# Side-chain swaps in a minibinder against a DUF1643 protein

A phenylalanine projects from a helix of the target, a DUF1643 domain-containing protein from Flavobacteriaceae, placing an aromatic ring among largely polar and charged neighbours. A 77-residue minibinder was modelled with two helices lying against this surface. All structures and binding outcomes described here were estimated by computation, and none was measured.

Target sequence: MTYRHLPQIKAKAAFSDCRRFRYLLTLKNLRRKTGKTVCVIMQNPSVADEDIADKSVQFLEKLIFEKELPEFREVSQCIIVNQFARIQTRDFKGKQEDIGKQNDFYLERAILDADIVLLAWGKRNPYTERQEVILNLLKTLEKKLILESKKHPSRGSYKDFIMPALFKNPSF

Starting binder sequence: MLTKKQKKELYKAIEKEEDKFKAMMKGYIKLLFAILKAALGNKKLYKEVKKALKKAFDTVAFFSAKFSFGRKLVKDN

Structure prediction before any mutation:
Amino acid sequence: MTYRHLPQIKAKAAFSDCRRFRYLLTLKNLRRKTGKTVCVIMQNPSVADEDIADKSVQFLEKLIFEKELPEFREVSQCIIVNQFARIQTRDFKGKQEDIGKQNDFYLERAILDADIVLLAWGKRNPYTERQEVILNLLKTLEKKLILESKKHPSRGSYKDFIMPALFKNPSF
Amino acid sequence: MLTKKQKKELYKAIEKEEDKFKAMMKGYIKLLFAILKAALGNKKLYKEVKKALKKAFDTVAFFSAKFSFGRKLVKDN
């Protein structure tokens, strides 16, 4: 099944030169020129790029830009980053080399720039070292709205998908 | 016209310098995040360090494009 970006969404991506890694996918809502940025952090990318979506990306587009959730009402842009930048659809193992040389650069910048951070790698995500890198970064920043999901976007339903993050941000 | 041997050597040189640059910037960005953490509760300083962080990320992006252009020059000649 081929997923399309929603008609109001303009997507841009940053890939490695070899294109085995996607460091960034930016989704801009063309119907809102200014607003807040949500950074969504998942496990690793699948097939989505500037021209096509995948199941998870389309779910997030609808969740953020169509469902009118209070948390996303002012959002004009979604930035998708990952624990690992390696593009892989099946049997992902999460090796050190799967992180990608530029991935921490893109993660750190996206988190710094965002007003809202959604931790969306799912409750079954086993990559605790990558989780700790991201959570420790969040603890060093001024308080942001931090949300999490129990399920990965590829397996979630829109009802009750997001919740406040369980960890406490100590930025005060 | 560059020889195959010259192209190989130039690609290696570009990679070496790009790796050096990125390692230095990673350290500088790490330092800036440490200062940002220390600046929690100091609104003026926090804002200034956040601006410096954004400039550091822009610098990495700018030179990454320059290294890519360098590789293109080697490829096309």
């Amino acid at each position: 099944m081929t997923y399309r970006h929603l008609p109001q969404i303009k997507a841009k991506a940053a890939f490695s030169d070899c294109r085995r890694f996607r460091y960034l996918l930016t989704l801009k809502n063309l119907r809102r020129k200014t607003g807040k940025t949500v950074c969504v952090i998942m496990q690793n990318p699948s097939v989505a790029d500037e021209d096509i979506a995948d199941k998870s990306v389309q779910f997030l587009e609808k969740l953020i830009f169509e469902k009118e959730l209070p948390e996303f009402r002012e959002v004009s842009q979604c930035i998708i980053v990952n624990q690992f930048a390696r593009i892989q659809t099946r049997d992902f193992k999460g090796k050190q080399e799967d992180i990608g040389k530029q991935n921490d650069f893109y993660l750190e910048r996206a988190i710094l720039d965002a007003d809202i951070v959604l931790l969306a790698w799912g409750k079954r995500n086993p990559y605790t070292e990558r989780q700790e890198v991201i959570l420790n970064l969040l603890k060093t920043l001024e308080k942001k709205l931090i949300l999490e999901s129990k399920k990965h976007p590829s397996r979630g339903s829109y009802k009750d998908f997001i919740m406040p993050a369980l960890f406490k941000n100590p930025s005060f | 016209m560059l020889t195959k041997k010259q192209k190989k050597e130039l690609y290696k040189a570009i990679e070496k310098e790009e790796d050096k640059f990125k390692a230095m910037m990673k350290g500088y960005i790490k330092l800036l995040f440490a200062i940002l953490k220390a600046a929690l509760g100091n609104k003026k300083l926090y804002k200034e360090v956040k601006k410096a962080l954004k400039k550091a990320f822009d610098t990495v992006a700018f030179f990454s494009a320059k290294f890519s252009f360098g590789r293109k020059l080697v490829k096309d000649n």

On the binder's first helix, K22 hydrogen-bonded to target Q102, F33 lay against target E108, L137 and L141, and K37 rested on target T140. On the second, F57 covered target F105, E108, R109 and L112, while D58 and R71 formed salt bridges with target R109 and D17, respectively. A script chose the swaps, applying them each time to the best design so far, called the parent sequence.

## Design 1: F33Q and K37A

The first-helix swaps F33Q and K37A seemed to hurt predicted binding severely. The variant could not be placed reliably on the target, so its contacts were unknown. Glutamine is a polar substitute for a ring that had met target L137 and L141, and alanine lacks the long chain that had reached target T140. Lost packing was a plausible cause, although the two swaps could not be separated. Neither was kept.

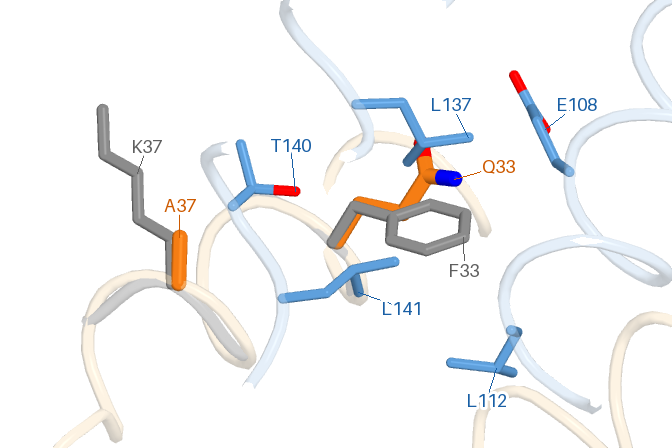
F33Q and K37A laid onto the parent's pose near target E108, L137, T140 and L141, with old side chains in gray, new ones in orange and target residues in blue. Here and below, any dashes link polar atoms that lie close in one sampled model; the discussion ignores those that don't recur across predictions.

## Design 2: L36F

Swapping in L36F on the first helix was predicted to leave a much weaker binder. The leucine had only grazed target L112, T140 and L141, and with phenylalanine no dependable binding arrangement emerged. Light contact need not mean spare room, and the larger, rigid ring may have crowded the interface or the binder's own helices. L36 was retained.

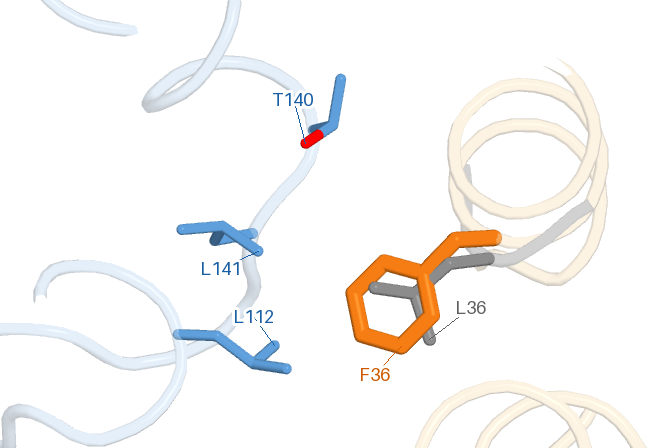
L36F beside target L112, T140 and L141.

## Design 3: F57K

For F57K, on the second helix, predicted binding was sharply down. The phenylalanine had spanned target F105, E108, R109 and L112, whereas the lysine variant had no well-defined position on the target. The swap probably removed a broad nonpolar surface while bringing a positive charge close to target R109. It was discarded.

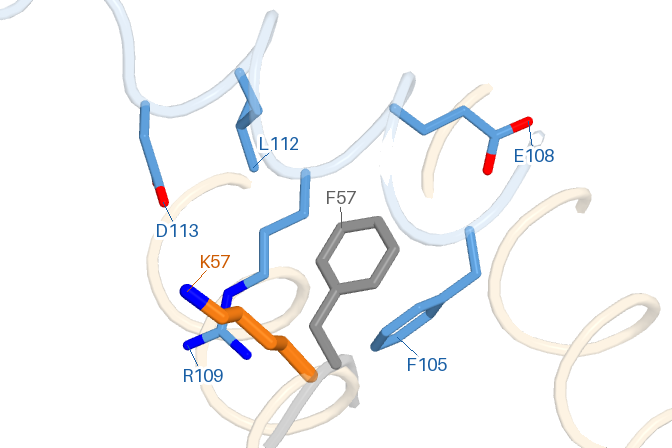
F57K laid onto the parent's pose, with target F105, E108, R109, L112 and D113.

## Design 4: K50L and A61W

Compared with the parent sequence, the variant carrying K50L and A61W bound far more weakly in the model. On the second helix, K50 had leaned on target L112, near the like charge of target K144, and A61 had just brushed target F105. No trustworthy complex was obtained after the swaps. Leucine should have eased the charge repulsion, which made the bulk of tryptophan a reasonable suspect, but neither swap was tested alone. Both were dropped.

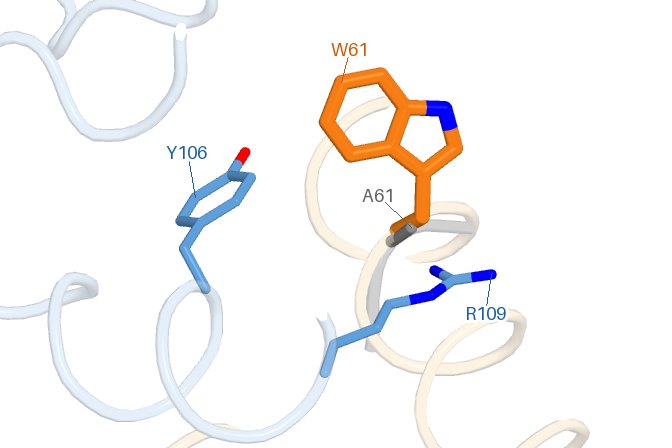
A61W laid onto the parent's pose near target Y106 and R109.

## Design 5: K54R

With K54R on the second helix, predicted engagement of the target intensified greatly. The lysine had made only glancing contact with target L112 and D113, while the arginine formed a salt bridge with D113. Elsewhere, binder F33 lost its contact with target L141. Arginine's broad guanidinium group pairs well with a carboxylate, although this comparison could not distinguish the benefit of adding arginine from that of removing lysine. The variant became the parent sequence.

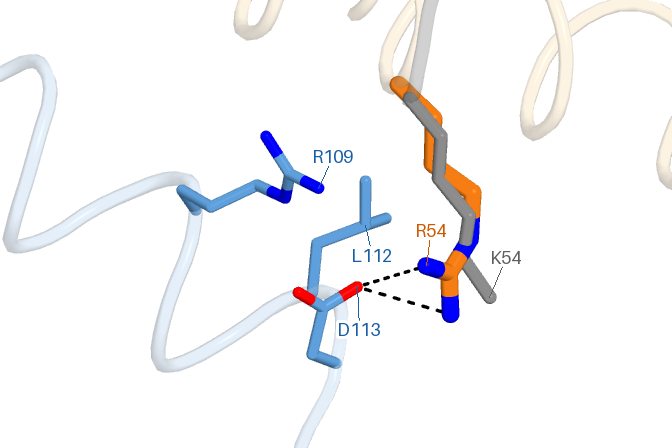
K54R with target R109, L112 and D113.

## Design 6: F57T and D58F

Together, F57T and D58F appeared to do great harm to computed binding. These second-helix neighbours had both engaged target R109, D58 through a salt bridge and F57 through packing that extended to target F105 and E108. The variant's placement was too uncertain to assign contacts. Threonine offers little of a ring's surface, and phenylalanine cannot supply a negative charge. As with F57K, the result suggested a need for the ring at position 57, though the lost charge may have contributed. The parent sequence stood.

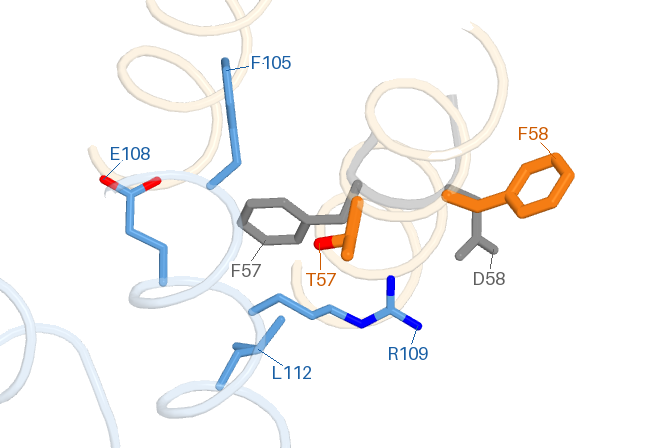
F57T and D58F laid onto the parent's pose, with target F105, E108, R109 and L112.

## Design 7: K22L and L40K

Introducing K22L and L40K was predicted to give a stronger binder. On the first helix, L22 lay against target Q102 and F105, as lysine had in the parent sequence, but without a charge. In the loop between the helices, L40 had touched target P170. K40 instead hydrogen-bonded to the backbone of target K139 and L141 and ran along T140, L141 and E142. Binder F33 also regained target L141, and binder K50 was no longer close to target K144.

Leucine suits an aromatic neighbour, and lysine can donate hydrogen bonds to exposed backbone carbonyls, so either swap might have helped. Both were carried forward with K54R.

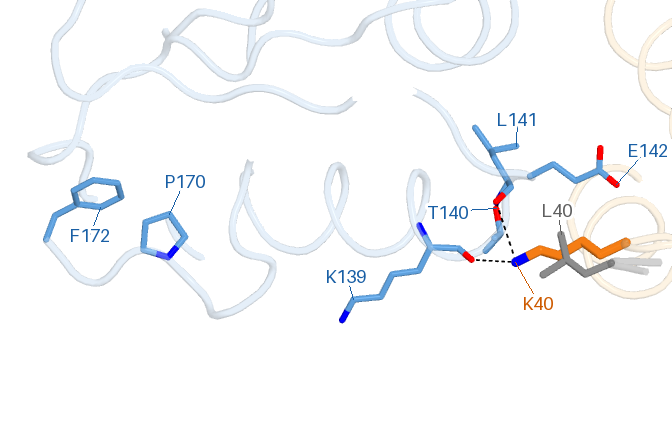
L40K with target K139, T140, L141, E142, P170 and F172.

## Design 8: F33Y

Modelled binding was down for F33Y, on the first helix. The tyrosine stayed against target E108 and L137 and added a hydrogen bond to E108, but lost L141. Binder K37 and K40 both parted from target T140, and K40 lost its bond to the K139 backbone, although binder F57 gained contact with target L112. The hydroxyl may have shifted the ring in a partly nonpolar site, at a cost the new hydrogen bond did not repay. F33 was retained.

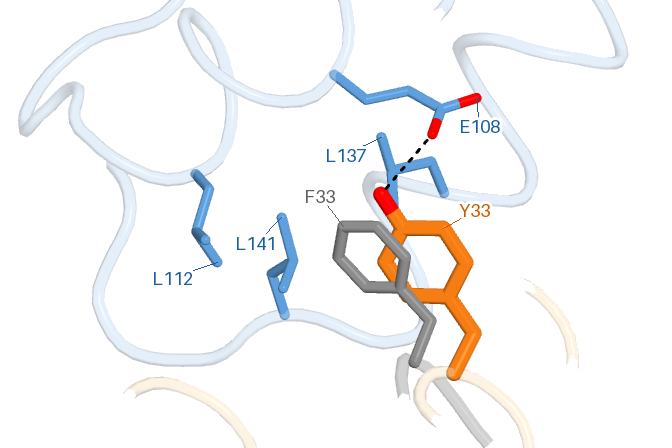
F33Y among target E108, L112, L137 and L141.

## Design 9: Y46R

The Y46R variant and the parent sequence were predicted to bind about equally. On the second helix, Y46 had rested on target E142 and hydrogen-bonded to its backbone. Arginine formed a salt bridge with E142 and bonded to the target T140 backbone instead. Binder K50 also paired with E142, and R54 reached target L112. Against this, binder F33 lost target L141, and K40 lost target K139 and T140. The gains and losses may have cancelled, and the swap was not adopted.

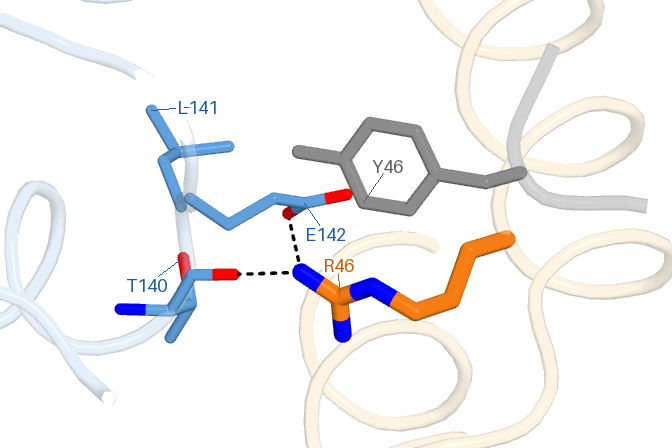
Y46R beside target T140, L141 and E142.

## Design 10: K8E

After K8E, computed engagement of the target persisted essentially unchanged. Neither residue made lasting contact with the target from this early part of the first helix, which probably explained why even a charge reversal was tolerated. The parent sequence kept K8.

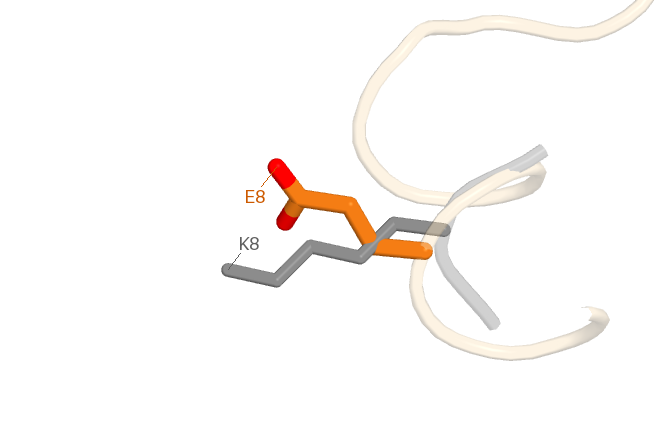
K8E, with no target residue close enough to be drawn.

## Design 11: E15D and E18D

The swaps E15D and E18D seemed not to matter for predicted binding. On the first helix, E15 had formed a salt bridge with target K101, and E18 had skimmed target Q102. The aspartates, each a methylene shorter, held no persistent contact. The bridge therefore appeared to contribute little, as is common for ion pairs exposed to water. Neither swap was carried forward.

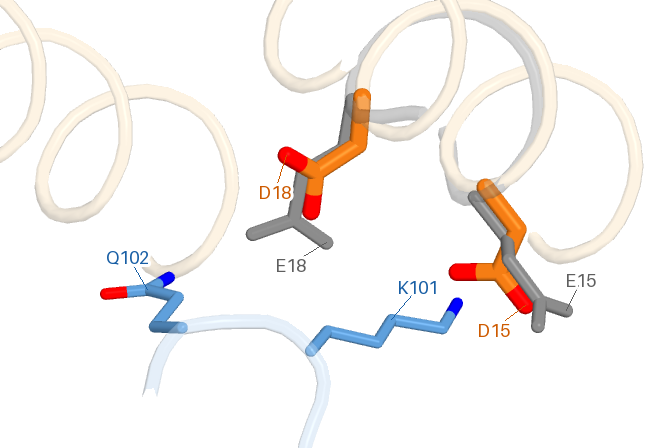
E15D and E18D near target K101 and Q102.

## Design 12: K37H

Swapping in K37H left an about equally good binder in the prediction. Histidine took over the lysine's contact with target T140 from the first helix, while binder K40 lost its own contact with that threonine. Position 37 seemed to supply packing that did not require lysine's charge. The parent sequence was unchanged.

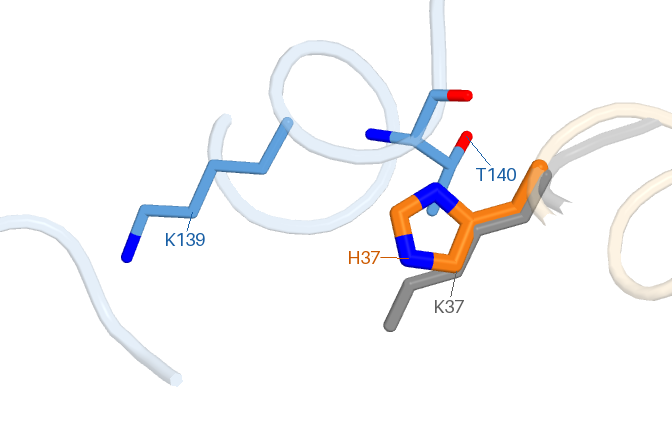
K37H beside target K139 and T140.

## Design 13: Y46E and S68R

With the second-helix swaps Y46E and S68R, expected binding was down. E46 gave up the tyrosine's packing and backbone hydrogen bond at target E142 and set a negative charge beside it. R68 replaced the serine's hydrogen bond to target D17 with a salt bridge and packing. Binder F33 lost target L141, and K40 lost both target T140 and its bond to the L141 backbone. Since arginine had been tolerated at position 46, repulsion there was a likely cause, although a cost from S68R could not be excluded. Both were rejected.

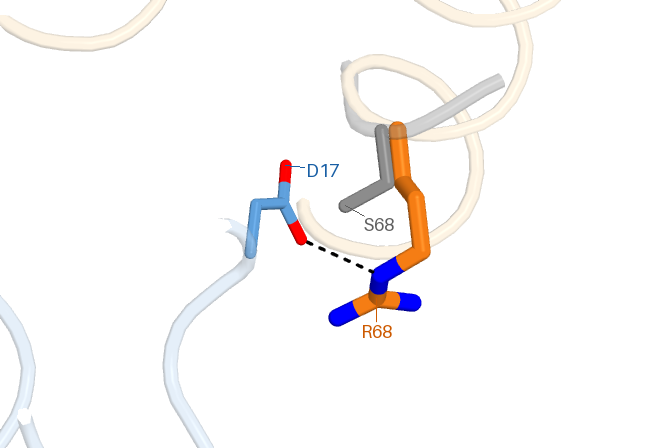
S68R beside target D17.

## Design 14: R54A

Set against the parent sequence, the R54A variant bound about the same in the model. The salt bridge to target D113 disappeared, leaving alanine in faint contact with target R109, and binder K40 lost its bond to the target L141 backbone. The contacts did not explain why gaining arginine had mattered so much and losing it so little. Lysine may have been unfavorable at this second-helix position, or K22L and L40K may have made the bridge dispensable. R54 stayed.

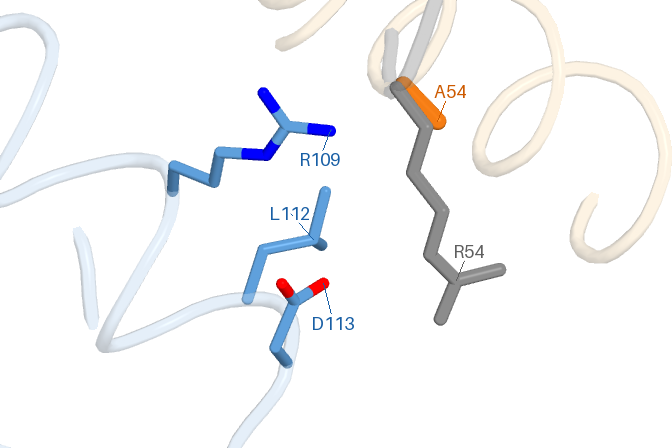
R54A with target R109, L112 and D113.

## Design 15: E15Q and I29Y

With E15Q and I29Y on the first helix, predicted engagement waned greatly. Q15 scarcely reached target K101, the glutamate's salt-bridge partner. Y29 kept the isoleucine's contact with target F105 and extended to E108. Around it, binder K26 lost target F105, F33 and K40 lost their respective packing and hydrogen bond at target L141, F57 gained target Y106, and R54 pressed against the like-charged target R109.

Because the K101 bridge had been lost harmlessly in design 11, a bulky tyrosine disturbing its neighbours was the likelier explanation, though I29Y was not tested alone. Neither swap was kept.

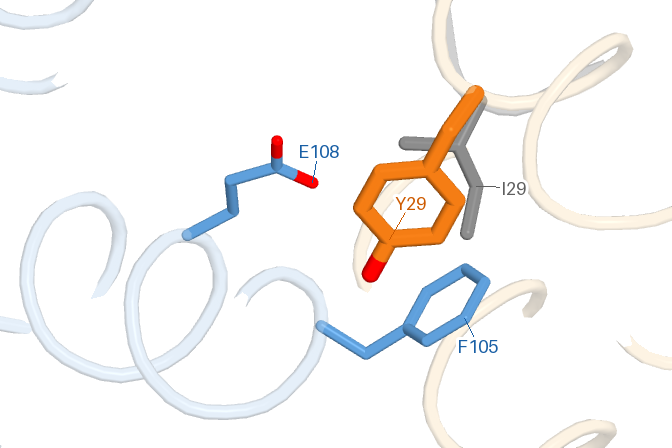
I29Y against target F105 and E108.

## The resulting binder: K22L, L40K and K54R

Design 7 was the best overall, and its predicted binding was far better than that of the starting sequence, with a confidently modelled interface.

Final binder sequence: MLTKKQKKELYKAIEKEEDKFLAMMKGYIKLLFAILKAAKGNKKLYKEVKKALRKAFDTVAFFSAKFSFGRKLVKDN

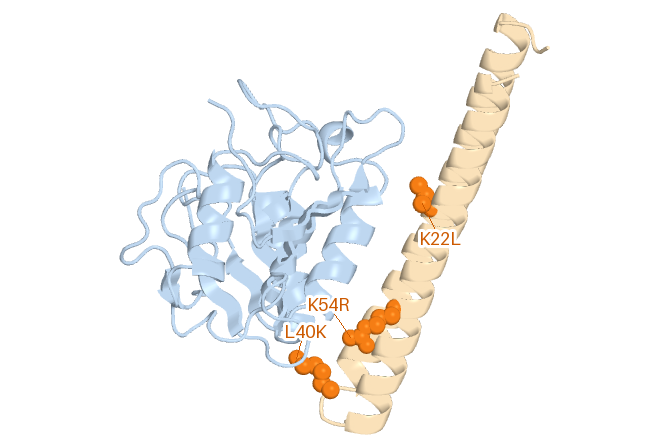
The whole final complex, with the target in pale blue, the binder in pale orange and the side chains changed by K22L, L40K and K54R as orange spheres.

## What the target wants from a binder

The predictions favored a closely fitted nonpolar centre. Binder F57 met target F105, around which L22, M25, K26, I29 and V60 also gathered, and binder F33 lay against target E108, L137 and L141. Phenylalanine was preferred to every alternative tried at positions 33 and 57. Leucine at 22 and lysine at 40 were favored as a pair, the lysine reaching the target's backbone at K139 and L141.

At the polar margins, binder position 46 accepted tyrosine or arginine opposite target E142, and position 37 accepted lysine or histidine. Arginine was strongly preferred to lysine at 54, although alanine served as well in the final background. Binder D58 complemented target R109 but was never varied alone, while the swaps at position 8 and to aspartate at 15 and 18 made little difference.

The predictions argued against polar replacements for F33 or F57 and against phenylalanine at 36. Less certainly, because the evidence came from paired swaps, they also disfavored large aromatics at 29 or 61 and an acid at 46 facing target E142.